Mutations in a nanobody against bacterial holo-[acyl-carrier-protein] synthase

The target is holo-[acyl-carrier-protein] synthase from Bacteria, and the binder is a nanobody. Residues are numbered sequentially along each chain shown.

Target sequence: MIIGIGSDLSDIRRIQASLDRFGDRFRHRVFTEIERTRSDRKADAAASYAKRFAAKEACAKALGTGMRRGVFWRDMGVVNMRSGQPTMALTGGALRRLEEITPPGMTAHIHLSLTDDHPYAQAFVIIEALPAAPSAAE

Starting binder sequence: EVQLVESGGGLVQAGESLRLSCAASGSTSGISSMGWYRQPPGKQREGVAAIYSDGEIRYAESVKGRFAISKANAKNTVYLQMNSLRPEDTAVYYCKVHRLGRSYWGQGTQVTVSS

In silico complex, binder last:
């Protein structure tokens, strides 16, 4: 069952401006080390940062809190699965909020899609609840 | 991939203690929480205790003051000390680990508290 949905549209030009104006303060306040490492290797680093910014906003909307009530920017990080598909790694308050919204006996699965078409970057997040793995008797 | 090995369940009398353990192995870097859930007979699975990588610990209200969660970081092992056990604590207890956008569950261990 779907237990959360969120989307966000970021202006790459605004992200570039924040990178230019605030530099490392903006990068370290908002982005995880994995996200910074990935984005800094791209020819268009601003587009990569903008997609990840949109992903965090979309995830916070899917959690139903926004960036409030202990859900911080750095608690939500874009990572890649072995397949290469992106997802959100949740820690701290974001993880605790995910657990709060997940029905008893279920486990949450985060689906993330990213795209950009200059000057915009977009993210979609769906939080799906699936039955938790049954006991060994099954 | 994370593998979980649980131990410590059993049959005890009310007022006695048990200690559960859960060892995580395999790909354990990036674990953001370790904890315990339980499923009482005929009821839904419920959270019992969790310890998070930011150092926060949470307990269900029904077990505060009686149960204690702790972690041996070098072993990636979480423990649940269950004191002053009551018949209503009877359940299958599951270890849960969250790593990199996925949750992993143990097979469960039966705890039975007789009066």
């Amino acid at each position: 069952m779907i237990i959360g949905i969120g989307s966000d549209l970021s202006d790459i030009r605004r992200i570039q401006a924040s990178l230019d104006r605030f530099g490392d303060r903006f990068r370290h306040r908002v982005f995880t080390e994995i996200e910074r490492t990935r984005s800094d290797r791209k020819a268009d680093a601003a587009a990569s940062y903008a997609k990840r910014f949109a992903a965090k906003e979309a995830c916070a909307k899917a959690l139903g809190t926004g960036m409030r009530r202990g859900v911080f920017w750095r608690d939500m990080g874009v990572v890649n699965m072995r397949s290469g598909q992106p997802t959100m790694a949740l820690t701290g308050g974001a993880l605790r909020r995910l657990e709060e919204i997940t029905p008893p006996g279920m486990t949450a699965h985060i689906h993330l899609s990213l795209t950009d078409d200059h000057p915009y970057a977009q993210a979609f997040v769906i939080i799906e609840a699936l039955p938790a793995a049954p006991s060994a008797a099954e | 991939e994370v593998q979980l090995v649980e131990s410590g369940g059993g049959l005890v009398q009310a007022g006695e203690s048990l200690r559960l353990s859960c060892a995580a192995s395999g790909s354990t870097s990036g674990i953001s929480s370790m904890g315990w859930y339980r499923q009482p007979p005929g009821k839904q699975r419920e959270g019992v205790a969790a310890i998070y990588s930011d150092g926060e610990i949470r307990y269900a209200e029904s077990v505060k003051g009686r149960f204690a969660i702790s972690k041996a970081n070098a072993k990636n092992t979480v423990y649940l000390q269950m004191n002053s056990l009551r018949p209503e604590d009877t359940a299958v207890y599951y270890c849960k680990v969250h790593r990199l956008g996925r949750s992993y569950w143990g097979q469960g261990t039966q705890v039975t508290v007789s009066s």

Every structure and every verdict on binding here is computed, a judgment of how good the interface is predicted to be, and no experiment stands behind any of it.

The template is always the best design so far, beginning with the starting binder. In its CDR3 loop, K96 forms a salt bridge with the target's E99, a helix residue. Could I trouble you to assess whether K96Y turns this into a better or a worse binder? A far worse one, by prediction. The model finds no trustworthy placement for Y96, so its contacts can't be read. Tyrosine has no positive charge to offer E99, which may be part of the problem. The template stays as it was.

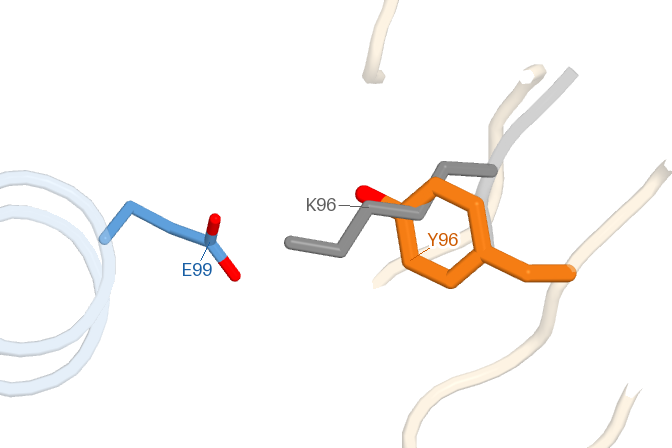
Close-up of K96Y, with the old side chain in gray, the new one in orange and the target's E99 in blue. Only one of the repeated predictions is pictured each time, with dashes for its possible hydrogen bonds; the text follows the consensus of the predictions, so the two can differ.

Now turn to CDR1, where the binder's S32 hydrogen-bonds to the backbone of the target's L90 and rests against T91. In a hypothetical where the template acquires S32G, which direction would predicted binding move? Probably nowhere; it stays about flat. G32 only grazes L90 and L95, and K96 loses its salt bridge with E99. In exchange, the binder's S33 hydrogen-bonds to E99, R45 reaches G105, and G101 pairs backbone to backbone with M88. These gains plausibly offset the losses. The template is kept.

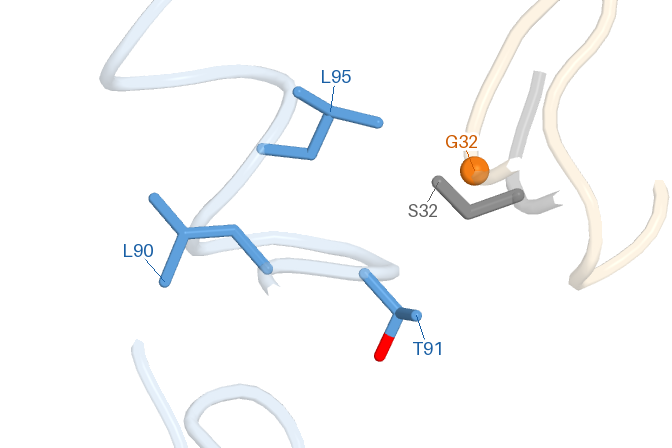
Close-up of S32G, with the target's L90, T91 and L95.

The same serine can also be made larger while staying polar. Is the S32N mutant predicted to bind the target worse than the template, whose S32 holds L90's backbone and touches T91? Yes, far worse. No reliable pose emerges for N32, so there are no new contacts to weigh. Asparagine is bulkier than serine, and the spot may have little room to spare. The template doesn't change.

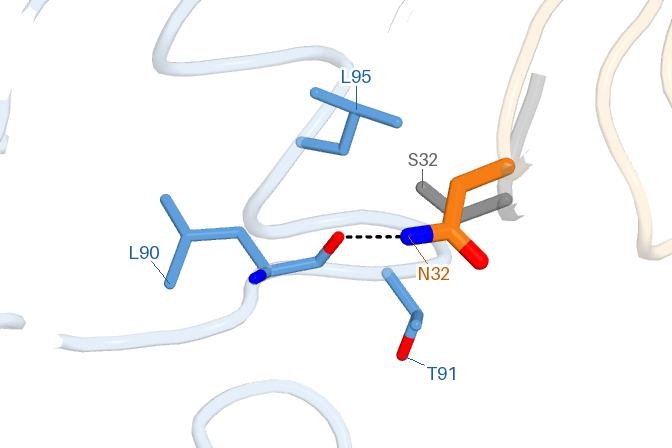
Close-up of S32N, with the target's L90, T91 and L95.

What about a large aromatic ring at position 32, in place of the serine that bonds to L90's backbone and sits by T91? Tighter or looser predicted binding after S32F? Much looser. The model can't place the mutant with confidence, and so says nothing dependable about what F32 would touch. Phenylalanine is far larger than serine, which again suggests crowding. The template carries on unchanged.

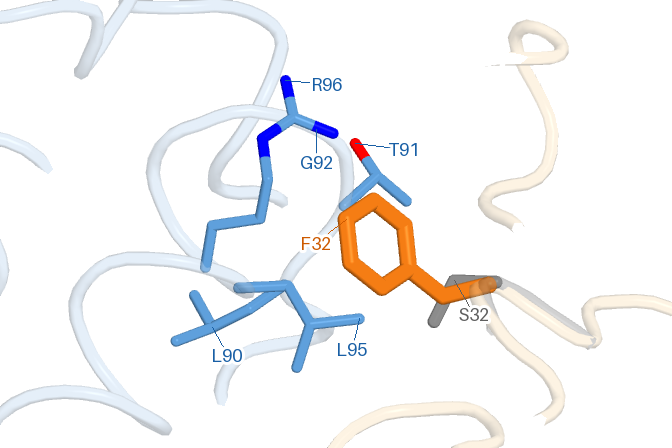
Close-up of S32F, laid onto the template's pose, with the target's L90, T91, G92, L95 and R96.

In CDR2, the binder's Y52 lies against L95, R96 and E99 on a target helix and hydrogen-bonds to E99. True or false: Y52H would cost the binder some of its predicted binding to the target? True, and the predicted loss is large. H52 gets no dependable pose. Histidine keeps a ring, but a smaller and more polar one, and it probably can't cover the same surface. The mutation is dropped.

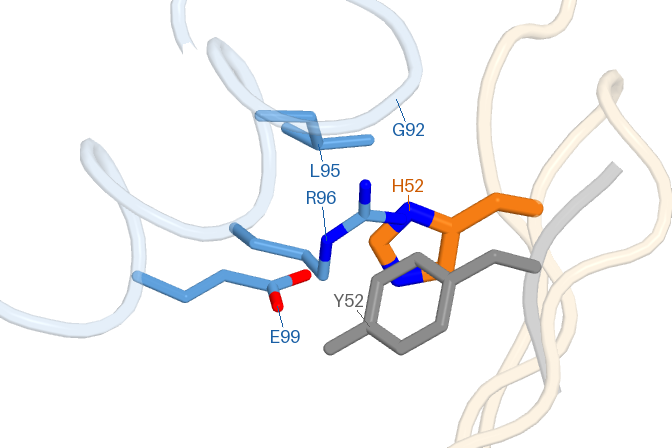
Close-up of Y52H, with the target's G92, L95, R96 and E99.

Suppose Y52, with its contacts to L95, R96 and E99, gives way to a long, positively charged side chain. Could I trouble you to assess whether Y52R makes a better or a worse binder? A far worse one, the model predicts. It is unsure where the mutant would sit, so R52's contacts are unknown. A positive charge might suit E99, but it would also come near the target's own R96, which could repel it. The template remains.

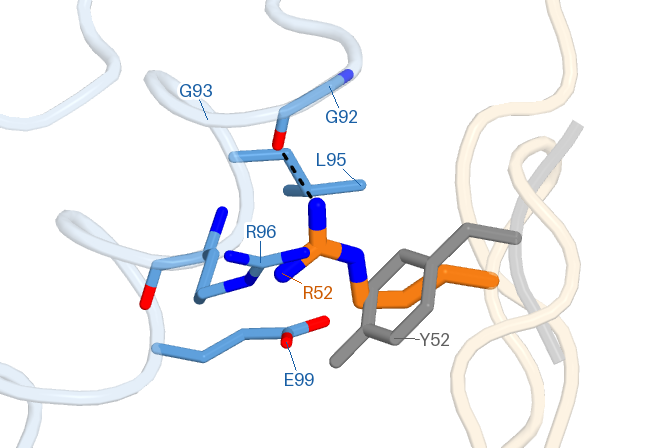
Close-up of Y52R, with the target's G92, G93, L95, R96 and E99.

Asparagine is uncharged and much smaller than the tyrosine that spans L95, R96 and E99. In a hypothetical where the template acquires Y52N, which direction would predicted binding move? Downward, and a long way. Once more there is no pose to trust, and no contacts to report for N52. The likely loss is tyrosine's broad aromatic surface, which asparagine can't replace. The template stands.

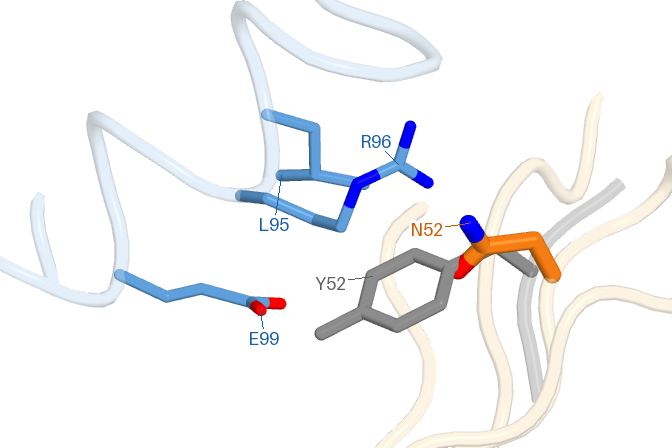
Close-up of Y52N, laid onto the template's pose, with the target's L95, R96 and E99.

Back in CDR1, S32 still bonds to the backbone of L90 and touches T91. Is the S32I mutant predicted to be worse at binding the target than the template? Yes, far worse. The model commits to no placement for I32. Isoleucine is bulkier than serine and can't form a side-chain hydrogen bond; since glycine can't either and was tolerated, size is the likelier trouble. The template is unchanged.

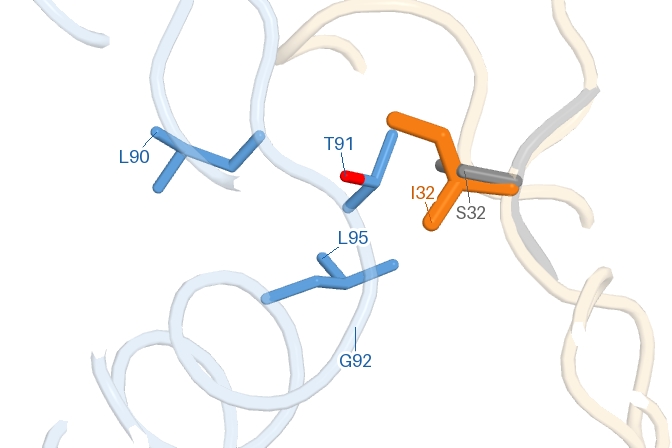
Close-up of S32I, laid onto the template's pose, with the target's L90, T91, G92 and L95.

Near the end of CDR3, the binder's S103 does little more than brush T107, a target strand residue. Tighter or looser predicted binding after S103T? Tighter, by a plain margin. T103 now rests properly against T107, W105 hydrogen-bonds to T107 as well, and R45 pairs with G105 through the backbone. Threonine's extra methyl group probably helps to fill the contact. This mutant becomes the new template.

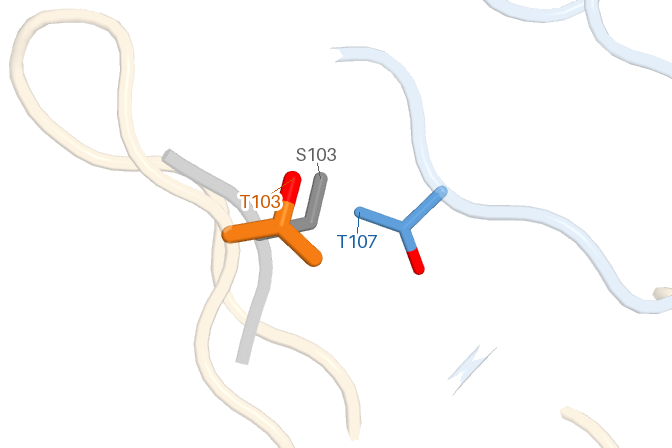
Close-up of S103T, with the target's T107.

With T103 in place, look at the binder's L100, a CDR3 residue that sits against V79 on the target. True or false: L100I would cost the binder some of its predicted binding to the target? True, and the predicted cost is large. The model gives I100 no firm pose. Leucine and isoleucine are equally greasy and the same size, differing only in where they branch, so the contacts leave this result unexplained. The T103 template is kept.

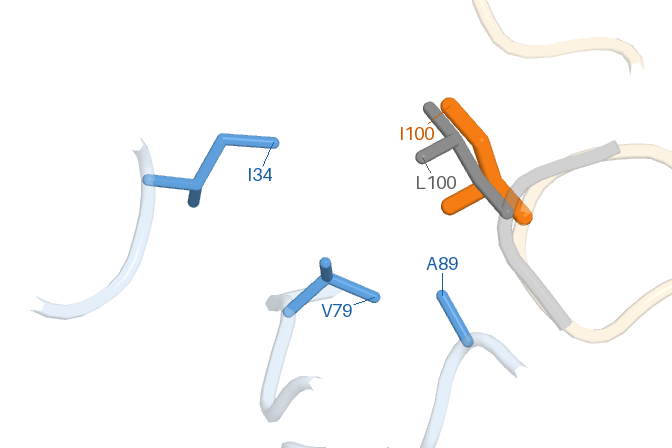
Close-up of L100I, with the target's I34, V79 and A89.

Also in CDR3, the binder's H98 touches only L95. Could I trouble you to assess whether H98F gives a better or a worse binder? A better one, by prediction. F98 reaches L90, L95 and L98, and phenylalanine is a natural partner for a patch of leucines. G101 also gains backbone pairing with M88 and I110, and R45 trades its backbone bond with G105 for side-chain contact. R58 loses its salt bridge with E100. The mutation is carried forward.

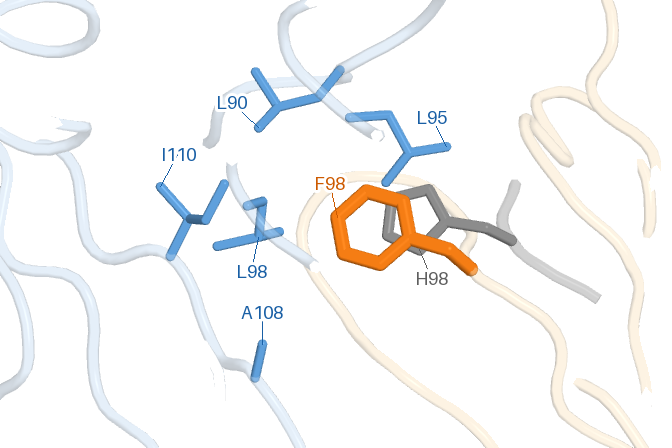
Close-up of H98F, with the target's L90, L95, L98, A108 and I110.

The template now holds F98 and T103. In its CDR2, E56 lies against the target's R96 and forms a salt bridge with it. In a hypothetical where the template acquires E56V, which direction would predicted binding move? Upward, most likely, and clearly so. V56 still rests against R96 but gives up the salt bridge. The contacts don't say why that should help, though the binder's D54 still pairs with R96, so the lost charge may have been partly redundant. V56 joins the template.

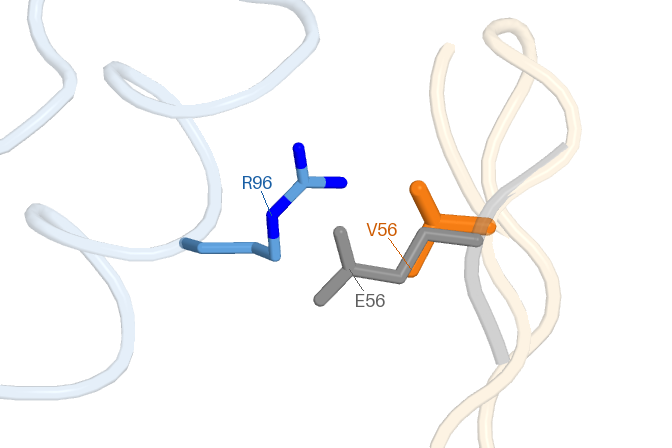
Close-up of E56V, with the target's R96.

L100I now returns on a changed background, with V56, F98 and T103 present and L100 still against V79. Is this mutant predicted to be worse at binding the target than the template? No, it is about equivalent. I100 keeps the contact with V79, and W105 gains a hydrogen bond to the backbone of M106. Similar size and greasiness probably make this an even swap here. The template keeps its leucine.

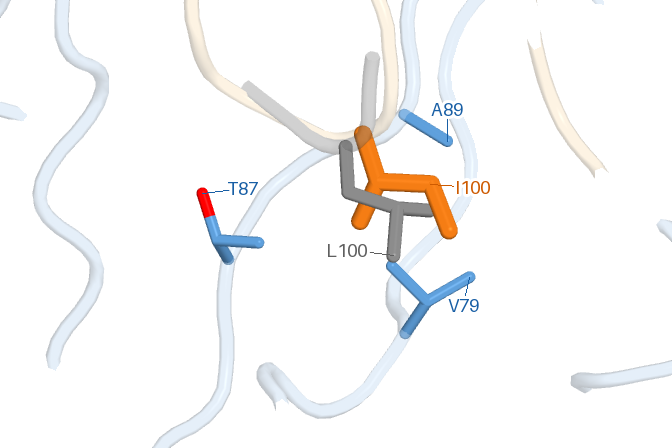
Close-up of L100I on the newer template, with the target's V79, T87 and A89.

F98 covers L90, L95 and L98. Tighter or looser predicted binding after F98T? Looser, by a plain margin. T98 reaches only L95, and G101 loses its backbone bonds with M88 and I110. R58 regains its salt bridge with E100, and R45 swaps side-chain contact with G105 for a backbone bond, but that doesn't make up the difference. Threonine is probably too small and polar to cover the leucines. F98 stays.

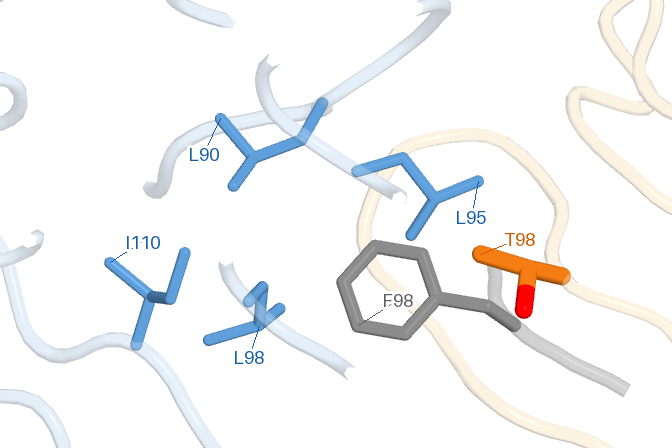
Close-up of F98T, with the target's L90, L95, L98 and I110.

Further along CDR3, the binder's R102 lies against H109. True or false: R102Y would cost the binder some of its predicted binding to the target? True, some is lost. Y102 keeps H109 and adds M81, so the contacts alone don't explain the drop. The template keeps R102.

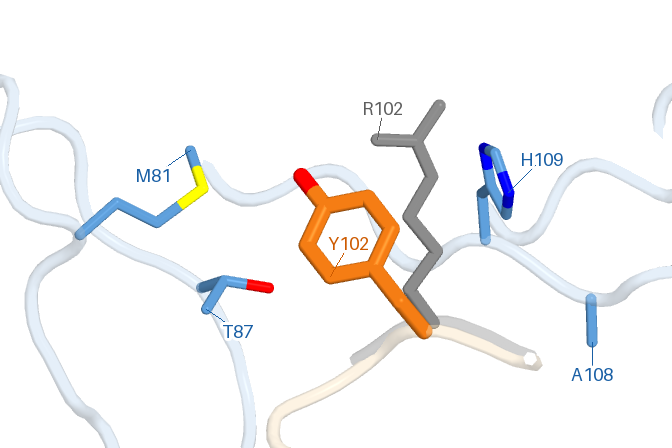
Close-up of R102Y, with the target's M81, T87, A108 and H109.

G101, with no side chain, pairs through its backbone with M88 and I110 on the target. Could I trouble you to assess whether G101L makes a better or a worse binder? A far worse one, according to the model. L101 has no pose worth trusting. Leucine brings a lot of bulk to a place where two backbones run close, and that may push them apart. Glycine stays in the template.

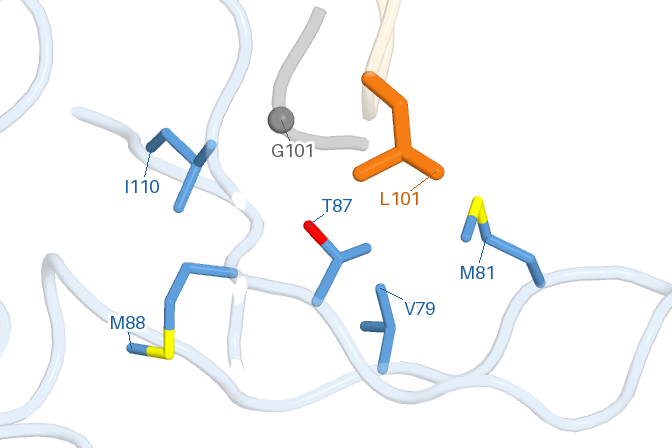
Close-up of G101L, with the target's V79, M81, T87, M88 and I110.

Y52 still spans L95, R96 and E99, with its hydrogen bond to E99. In a hypothetical where the template acquires Y52D, which direction would predicted binding move? Downward, and far. This time the binder settles in a shifted pose: D52 touches T91 instead, D54 loses its salt bridge with R96, and V56 and R45 lose their contacts. L100 gains T87, and T103's backbone bonds to T107. Aspartate carries the same negative charge as E99, which probably makes it a poor neighbor. The template keeps Y52.

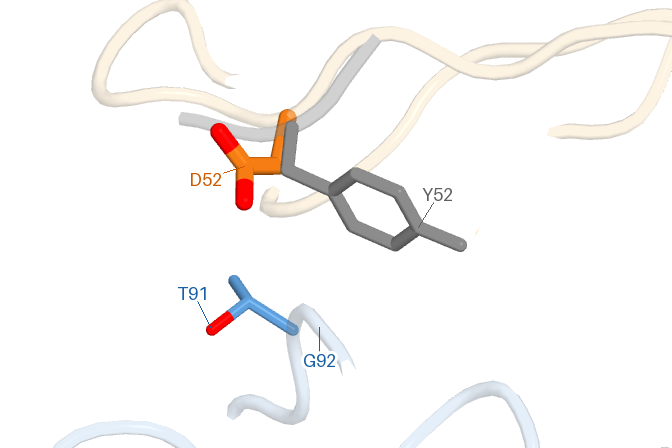
Close-up of Y52D, with the old binder laid onto the new pose and the target's T91 and G92.

Finally, try a small side chain at G101, which still pairs with M88 and I110. Is the G101S mutant predicted to be worse at binding the target than the template? No, it is better. S101 touches T87 and hydrogen-bonds to it, and keeps the backbone pairing with I110 though not with M88. L100 also pairs with L90's backbone. Serine is probably small enough to fit and polar enough to use T87. It joins the template.

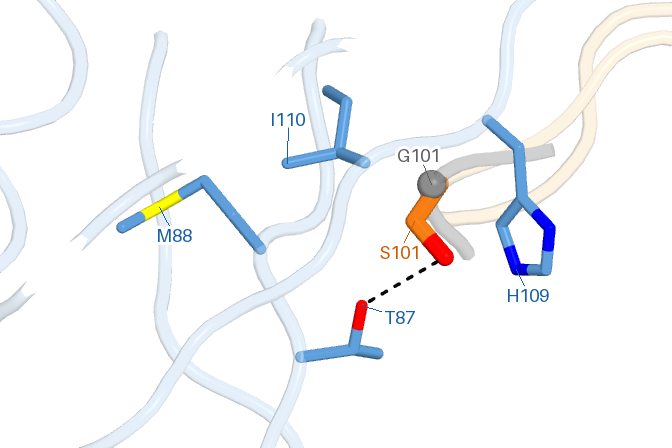
Close-up of G101S, with the target's T87, M88, H109 and I110.

That makes the best design the starting binder with E56V + H98F + G101S + S103T, and it is predicted to be far better than the start.

Final binder sequence: EVQLVESGGGLVQAGESLRLSCAASGSTSGISSMGWYRQPPGKQREGVAAIYSDGVIRYAESVKGRFAISKANAKNTVYLQMNSLRPEDTAVYYCKVFRLSRTYWGQGTQVTVSS

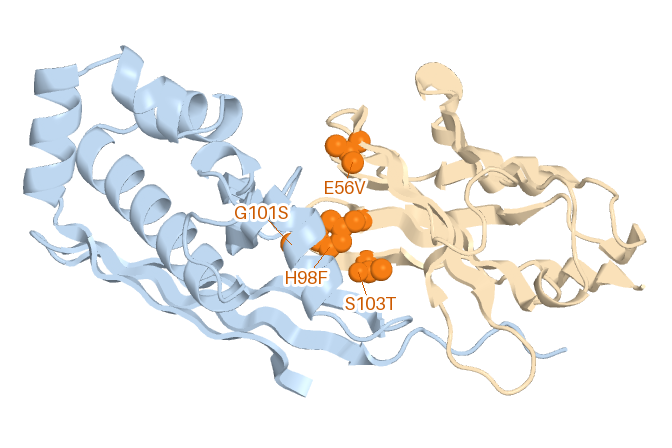
The whole final complex, with the target in pale blue, the binder in pale orange and the changed side chains as orange spheres.

What does this target want from a binder? Along the helix with L95, R96 and E99, the predictions favor a tyrosine at position 52; histidine, arginine, asparagine and aspartate all fare far worse. Position 96 seems to want a positive charge facing E99, though only tyrosine was tried instead. D54 pairs with R96 but was never varied, while position 56 does better with valine than with glutamate, so more charge around R96 isn't always more binding.

Over the leucines, position 98 favors a large aromatic side chain over histidine or threonine. Along the strands, position 101 wants to be small, with serine ahead of glycine and leucine far behind, and position 103 prefers threonine to serine. Position 102 favors arginine over tyrosine, for reasons the contacts don't show. Position 32 should stay small: serine and glycine come out level, while asparagine, phenylalanine and isoleucine are all predicted to do badly.

Position 100 calls for caution, because the same leucine-to-isoleucine change looks very harmful on one template and neutral on a later one. A verdict on a mutation belongs to the background it was tried in.